Engineer: The target is a Bacteroidales uroporphyrin-III C-methyltransferase, possibly just one domain: MKIQIKIKRVYDEPSESDGLRVLVDKFWPRGVKKIDLPYDIWAKGIVPSDVLRQTFHKDIPTRFDEFAKQYAQELRKSEGFHSFIQDLKTRNTDTLTLLYASRFPKTNHALVLQKEIERVLK

The starting binder is a nanobody: DVQLQESGGGLVQAGGSLRLSCAASGSIFSFNSMGWWRQAPGKEREFVARIFNNGVTFLADSVKGRFTISIDSAENTLALQMNRLKPEDTAVYYCFAINDRFYWGQGTQVTVSS

Predicted structure:
């Protein structure tokens, strides 16, 4: 199965090339009205857990390597992630775009998700 | 469980028009997005058009300016207006809808003769 996995901020312009649009923040993005954010799926079952979020609070950008390791381990054991991958395999979708709100383009949880989805689908 | 049923397909001459409808067994507003894809014999499935519950629409480049996607809230249906049809538009057209699950219709045949 070959699916292109992309990430995009919720504030960036939606495009047909985004394919399946999947929101991966636990809470609705601050400052965004629901009418202004087109999405296909709000995948709350694959966001960082409450425990992981409590462990790092706002320190994800500064402790990203540590966060990424723990989040990836959490996803590998997660029924929510397994179900998401199984559902994805039943689709005829060429592109999936993970939508996130973080202002940190190189140290956000969507990057970890992207890598884990790519790893499982290869 | 949600069921989708397409209607409005048929045989039409090149340059003609057809309007496809997709009825849902539940409220059409329970979906985050709905749309159409098509498959011609011997070809891969092709995206046609999609509408999100916030009103944003996407159309494939091959149908822009000719096809229009809309929701008819009074009829609880998704519609695809197809104008200036070409033989290349001949395919089985499938309705789809997305929320936490992915739903497909059974398809309706559109045949455009030269």
């Amino acid at each position: 199965m070959k699916i292109q996995i992309k990430i995009k901020r919720v504030y960036d312009e939606p495009s047909e090339s985004d394919g399946l649009r999947v929101l991966v923040d636990k809470f609705w993005p601050r400052g965004v009205k629901k009418i202004d954010l087109p999405y296909d799926i709000w995948a709350k079952g694959i966001v960082p857990s409450d425990v992981l979020r409590q462990t790092f609070h706002k320190d994800i950008p500064t402790r990203f390597d540590e966060f990424a390791k723990q989040y990836a381990q959490e996803l590998r054991k997660s029924e929510g992630f397994h179900s998401f991958i199984q559902d994805l395999k039943t689709r005829n979708t060429d592109t999936l775009t993970l939508l996130y709100a973080s202002r940190f383009p190189k140290t956000n949880h969507a990057l970890v998700l992207q890598k884990e989805i790519e790893r499982v689908l290869k | 469980d949600v069921q989708l049923q397409e209607s409005g397909g048929g045989l039409v001459q090149a340059g003609g028009s057809l309007r496809l409808s997709c009825a849902a067994s539940g409220s059409i507003f329970s979906f985050n997005s709905m749309g159409w894809w098509r498959q011609a014999p011997g070809k891969e499935r092709e995206f046609v058009a999609r509408i999100f519950n916030n009103g944003v629409t996407f159309l494939a480049d091959s149908v822009k300016g000719r096809f229009t996607i809309s929701i008819d809230s009074a009829e609880n249906t998704l519609a695809l207006q197809m104008n200036r049809l070409k033989p290349e538009d001949t395919a089985v057209y499938y309705c789809f809808a997305i929320n936490d699950r992915f739903y497909w219709g059974q398809g309706t045949q559109v045949t455009v003769s030269s």

How does it sit?

Analyst: All structures and outcomes here are model predictions, and experiments might disagree. Numbering is sequential along each chain, not by an antibody scheme. The nanobody's N32, S33, R50 and I98 gather around target D40. In CDR2, F52, N54 and V56 cover target loop residue P38, while F58 lies along the target's P14–E16 loop. In CDR3, F102 rests against target R91, on a helix.

Engineer: How would F52W change the interaction with the target?

Analyst: It is predicted to weaken it greatly. The larger ring keeps phenylalanine's contacts with target R21, P38 and Y39 and adds a hydrogen bond to D40, while binder F58 loses target P14. Those contacts don't explain so large a drop.

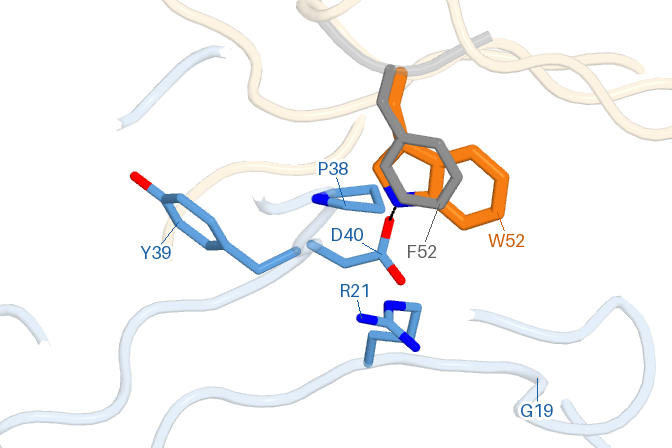
F52W beside target R21, P38, Y39 and D40, with the old side chain gray, the new one orange and target residues blue. Dashes in these pictures mark polar contacts in a single prediction; the text goes by what most predictions agree on, which may be fewer bonds.

Engineer: True or false: F52I+V56T+F102E would outperform the running best.

Analyst: False, it is predicted to underperform badly. T56 and E102 keep their target partners, P38 and R91, but I52 reaches only P38, giving up R21 and Y39. Losing the broad aromatic face may matter, though the mutations aren't tested separately.

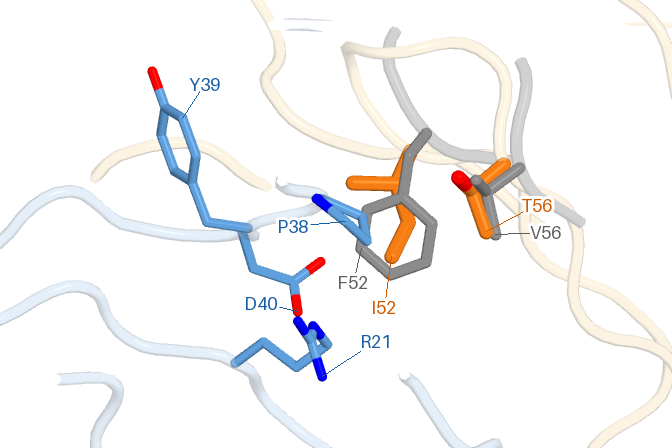
F52I and V56T near target R21, P38, Y39 and D40.

Engineer: Predict the direction in which F52W+F58Y+F102M shifts affinity.

Analyst: Downward; affinity likely drops sharply. All three phenylalanines contact the target in the running best, but the variant has no reliable placement, so there are no new contacts to compare.

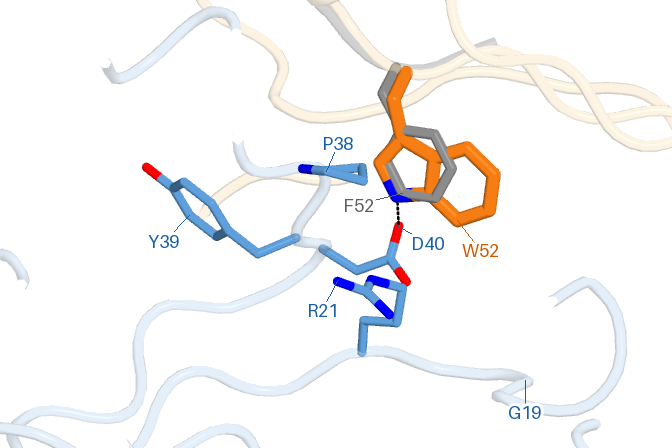
F52W near target R21, P38, Y39 and D40.

Engineer: How would F102S change the interaction?

Analyst: It is expected to strengthen it, and becomes the running best. Phenylalanine only leans on target R91, whereas serine also hydrogen-bonds to it. The binder's D100 backbone bonds to R91 too, and I98 gains target L20. A small polar residue may let CDR3 settle closer to the arginine.

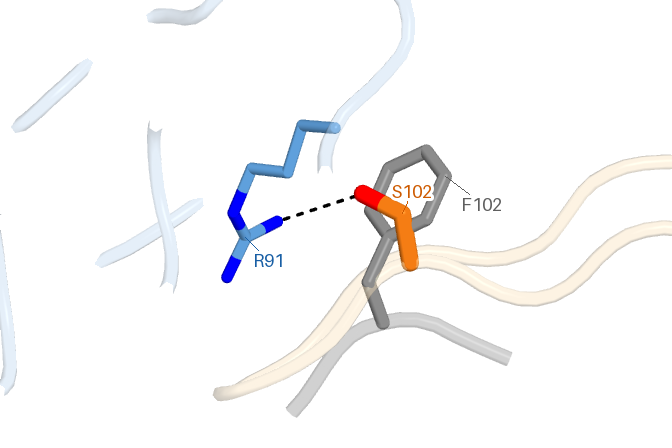
F102S beside target R91.

Engineer: True or false: S33A+R50K+F58Y would outperform the running best.

Analyst: False, it is predicted to fall far short. Alanine lacks the hydroxyl that bonds to target D40. K50 keeps the D40 salt bridge but loses arginine's links to target E16 and G19. Y58 gains a bond to the target's S15 backbone but leaves P14. The thinner polar network is a plausible cause.

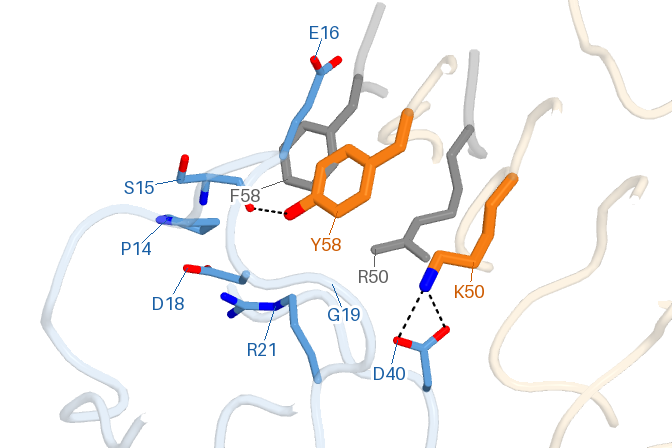
F58Y and R50K near target P14–E16, G19, R21 and D40.

Engineer: Which way does N54D shift affinity?

Analyst: Downward; predicted affinity drops steeply. Asparagine's amide donates hydrogen bonds to the backbone of target K34 and I35, which aspartate cannot do. The pose shifts, and binder F52 and V56 lose target R21 and P38, respectively. A negative charge facing backbone carbonyls is probably unwelcome.

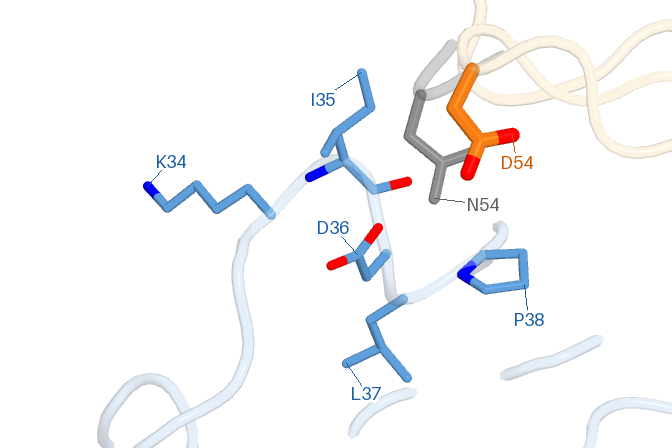
N54D beside the target's K34–P38 stretch.

Engineer: How would S33Y+R50Y+F58N change the interaction?

Analyst: It would likely weaken it severely, and no dependable pose emerges. Two polar partners of target D40 become bulky rings, and the ring along target P14–E16 disappears. Any of these could contribute.

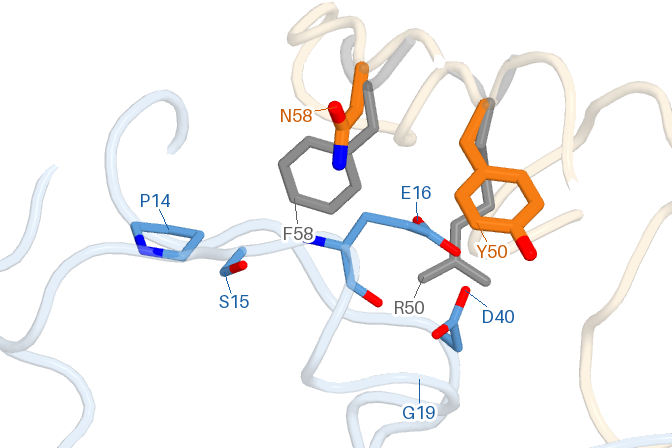
R50Y and F58N overlaid on the earlier design's pose, near target P14–E16, G19 and D40.

Engineer: True or false: R50N+V56D+I98T would beat the running best.

Analyst: False, it is predicted to do far worse, with no trustworthy binding position. It removes the positive charge serving target E16 and D40, puts an acid where valine meets target I35 and P38, and shortens the side chain touching target L20.

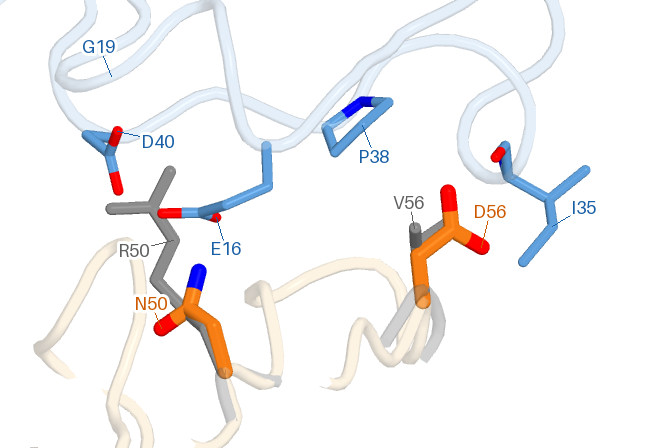
R50N and V56D overlaid on the earlier design's pose, near target E16, G19, I35, P38 and D40.

Engineer: Predict the direction of the affinity shift for R50S+R101D+S102W.

Analyst: Downward; affinity likely drops a long way. S50 loses all of arginine's contacts, and D101 is out of reach where R101 only grazes the target. W102 spreads over target L20, I41 and R91 but gives up serine's hydrogen bond. The extra packing apparently cannot replace the polar links.

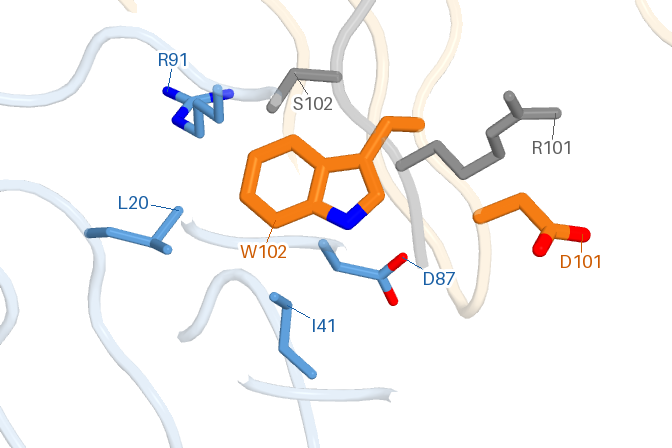
S102W and R101D near target L20, I41, D87 and R91.

Engineer: How would N32Q+R50K+V56I change the interaction?

Analyst: It is predicted to strengthen it, and all three carry forward. The longer Q32 bonds to the backbone of target Y39 instead of D40. K50 gives up target E16 but holds G19 and the D40 salt bridge. I56 keeps target P38 and trades I35 for D36. No mutation can take sole credit, but lysine at 50 evidently can work.

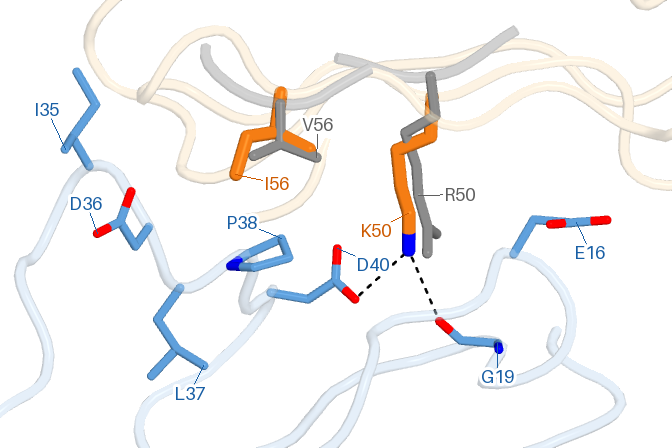
R50K and V56I near target E16, G19, I35–P38 and D40.

Engineer: True or false: F52W would outperform this running best.

Analyst: False, it is expected to underperform. Tryptophan keeps target P38 and Y39, adds R21 and bonds to D40. However, binder K50 loses its packing against D40, and F58 loses R21. The bigger ring may be taking over its neighbors' contacts.

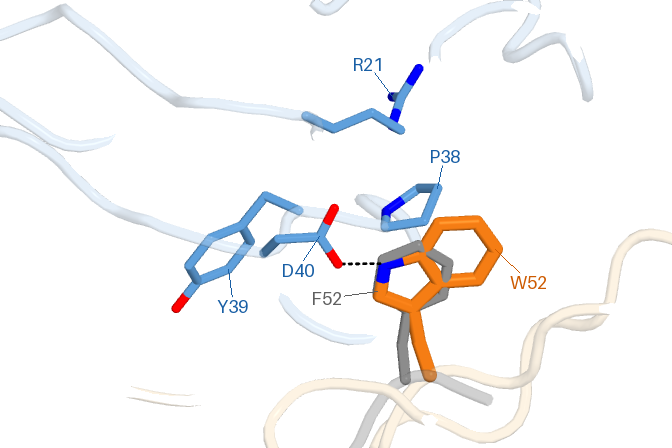
F52W beside target R21, P38, Y39 and D40.

Engineer: Where does I98R+N99E+R101D send affinity?

Analyst: Downward; predicted affinity falls heavily. R98 turns isoleucine's packing on target D40 into a salt bridge, but also sits near the positive target R91. Neither new acid finds a firm partner, and binder Q32 and N54 each lose a bond to the target backbone. Repulsion may be part of the cost.

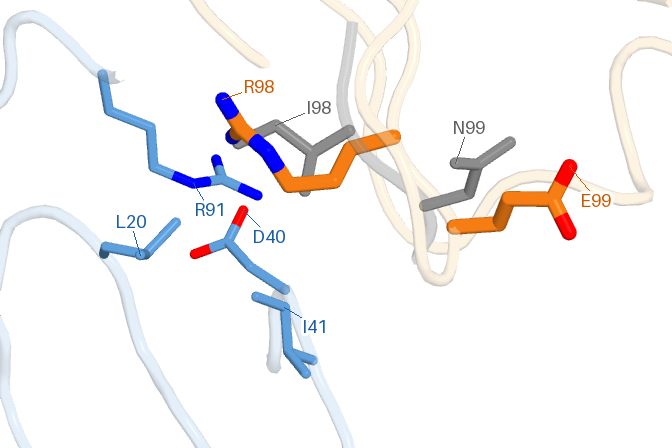
I98R and N99E near target L20, D40, I41 and R91.

Engineer: How would K50R+F58G+D100L change the interaction?

Analyst: It would likely weaken it greatly. R50 keeps the bonds to target G19 and D40. Glycine, though, abandons nearly all of phenylalanine's contact with target P14–E16 and R21, and L100 loses the backbone bond to target R91. Both losses are plausible causes.

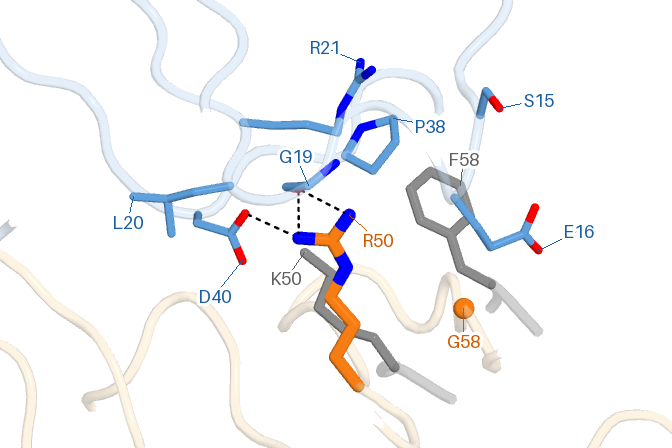
K50R and F58G near target S15, E16, G19, R21 and D40.

Engineer: True or false: Q32W+N54V+F58I would outperform the running best.

Analyst: False, it is predicted to trail far behind. W32 loses target Y39, V54 cannot make asparagine's bonds to the backbone of target K34, I35 and L37, and I58 keeps target P14–E16 but misses R21. Nonpolar contact seems a poor substitute for those hydrogen bonds here.

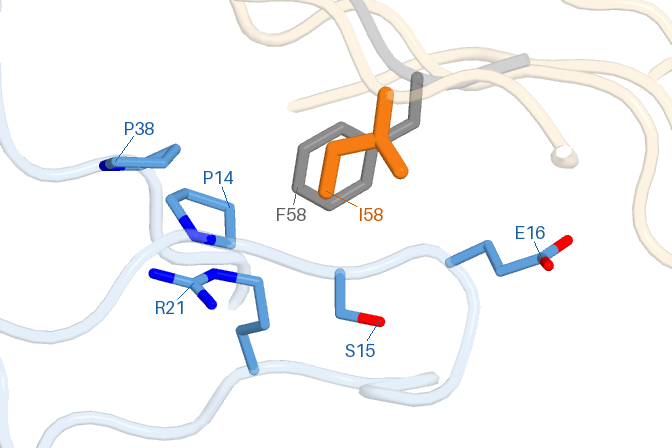
F58I beside target P14–E16 and R21.

Engineer: Predict the direction in which Q32N+K50R+S102E shifts affinity.

Analyst: Downward; affinity likely drops. N32 bonds to the backbone of target D40 rather than Y39, and R50 keeps its D40 salt bridge with less packing. E102 replaces serine's hydrogen bond with a salt bridge to target R91 and bonds to the N92 backbone. That looks attractive, yet the combination loses ground.

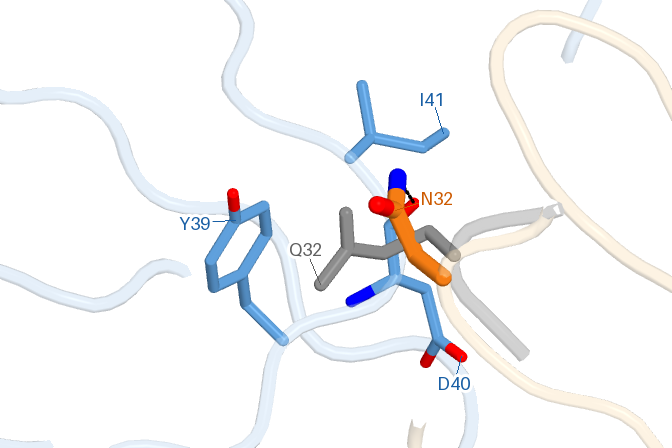
Q32N beside target Y39, D40 and I41.

Engineer: How would Q32N+K50R+S102F change the interaction?

Analyst: It is predicted to weaken it greatly. F102 lies against target L20, I41 and R91 without a hydrogen bond. Only position 102 differs from the previous variant, which loses less, so a polar partner seems to suit R91 better than this ring.

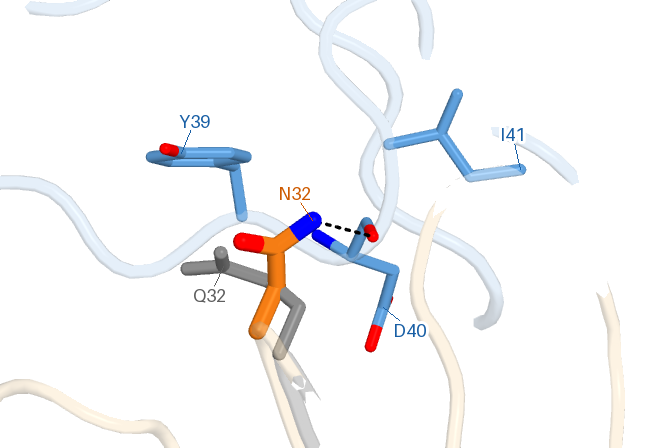
Q32N near target Y39, D40 and I41.

Engineer: True or false: S33R+F52V+D100W would beat the running best.

Analyst: False, it is expected to do far worse, and its placement is too uncertain to read contacts. Arginine may crowd serine's spot at target D40, valine offers target P38 and Y39 less surface, and tryptophan adds bulk near target R91.

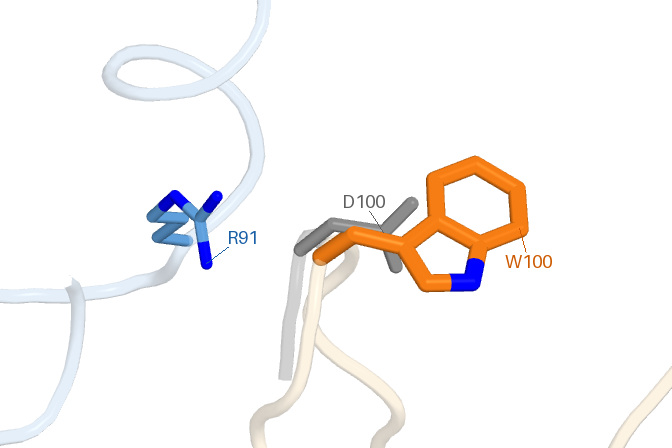
D100W overlaid on the earlier design's pose, near target R91.

Engineer: Which way does F52W+N54R+G55R shift affinity?

Analyst: Upward; affinity likely rises, making this the running best. W52 adds target P14 and R21 to P38 and Y39, and bonds to D40. R55 packs against target I35 and forms a salt bridge with D36, where glycine has no steady contact. R54 loses asparagine's contacts, but binder N53 now bonds to the backbone of target K34 and L37. Since F52W alone is unfavorable both times, the gain probably depends on the arginines.

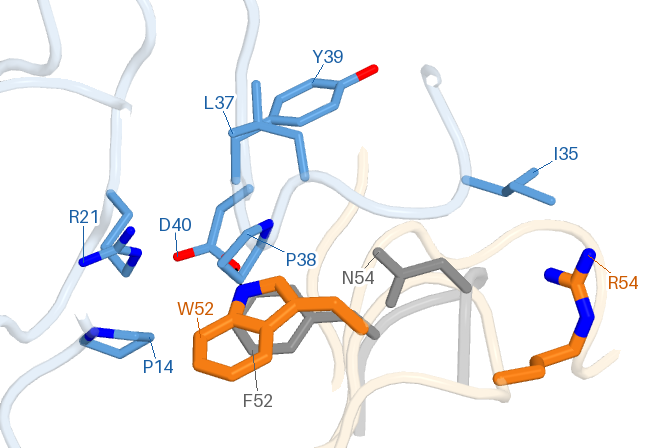
F52W and N54R near target P14, R21, I35 and L37–D40.

Engineer: Which design is best overall?

Analyst: That one, predicted to bind far better than the start, with a confidently modelled interface. It carries N32Q+R50K+F52W+N54R+G55R+V56I+F102S: DVQLQESGGGLVQAGGSLRLSCAASGSIFSFQSMGWWRQAPGKEREFVAKIWNRRITFLADSVKGRFTISIDSAENTLALQMNRLKPEDTAVYYCFAINDRSYWGQGTQVTVSS

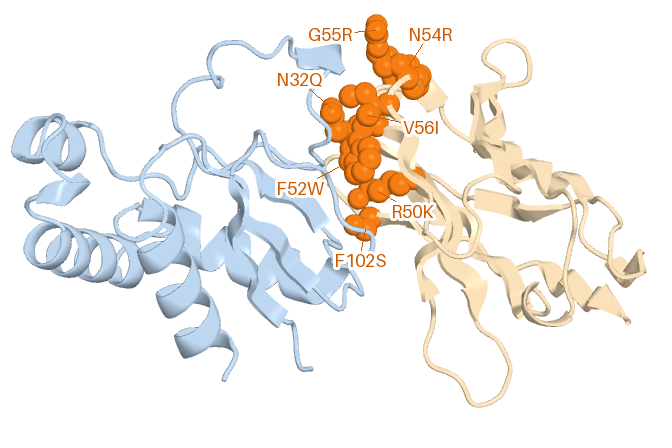
The final complex, with the target pale blue, the binder pale orange and side chains that differ from the start as orange spheres.

Engineer: What does this target want from a binder?

Analyst: The predictions favor surrounding target D40 with a small hydrogen-bonding residue at binder position 33, a positive charge at 50, an amide at 32 and isoleucine at 98. They favor an aromatic at 52 and an aliphatic at 56 over target P38, and phenylalanine at 58 along target P14–E16. The target's K34–L37 backbone suits an asparagine donor, at 54 or 53, and its D36 pairs with arginine at 55 in the best design. At target R91, serine at 102 is favored, supported by CDR3 backbone bonds.

They disfavor aspartate at 54, large rings at 102 and tryptophan at 52 as a lone change. Variants that remove the charge at 50, replace S33, or shrink the rings at 52 or 58 also fare poorly, though always alongside other mutations.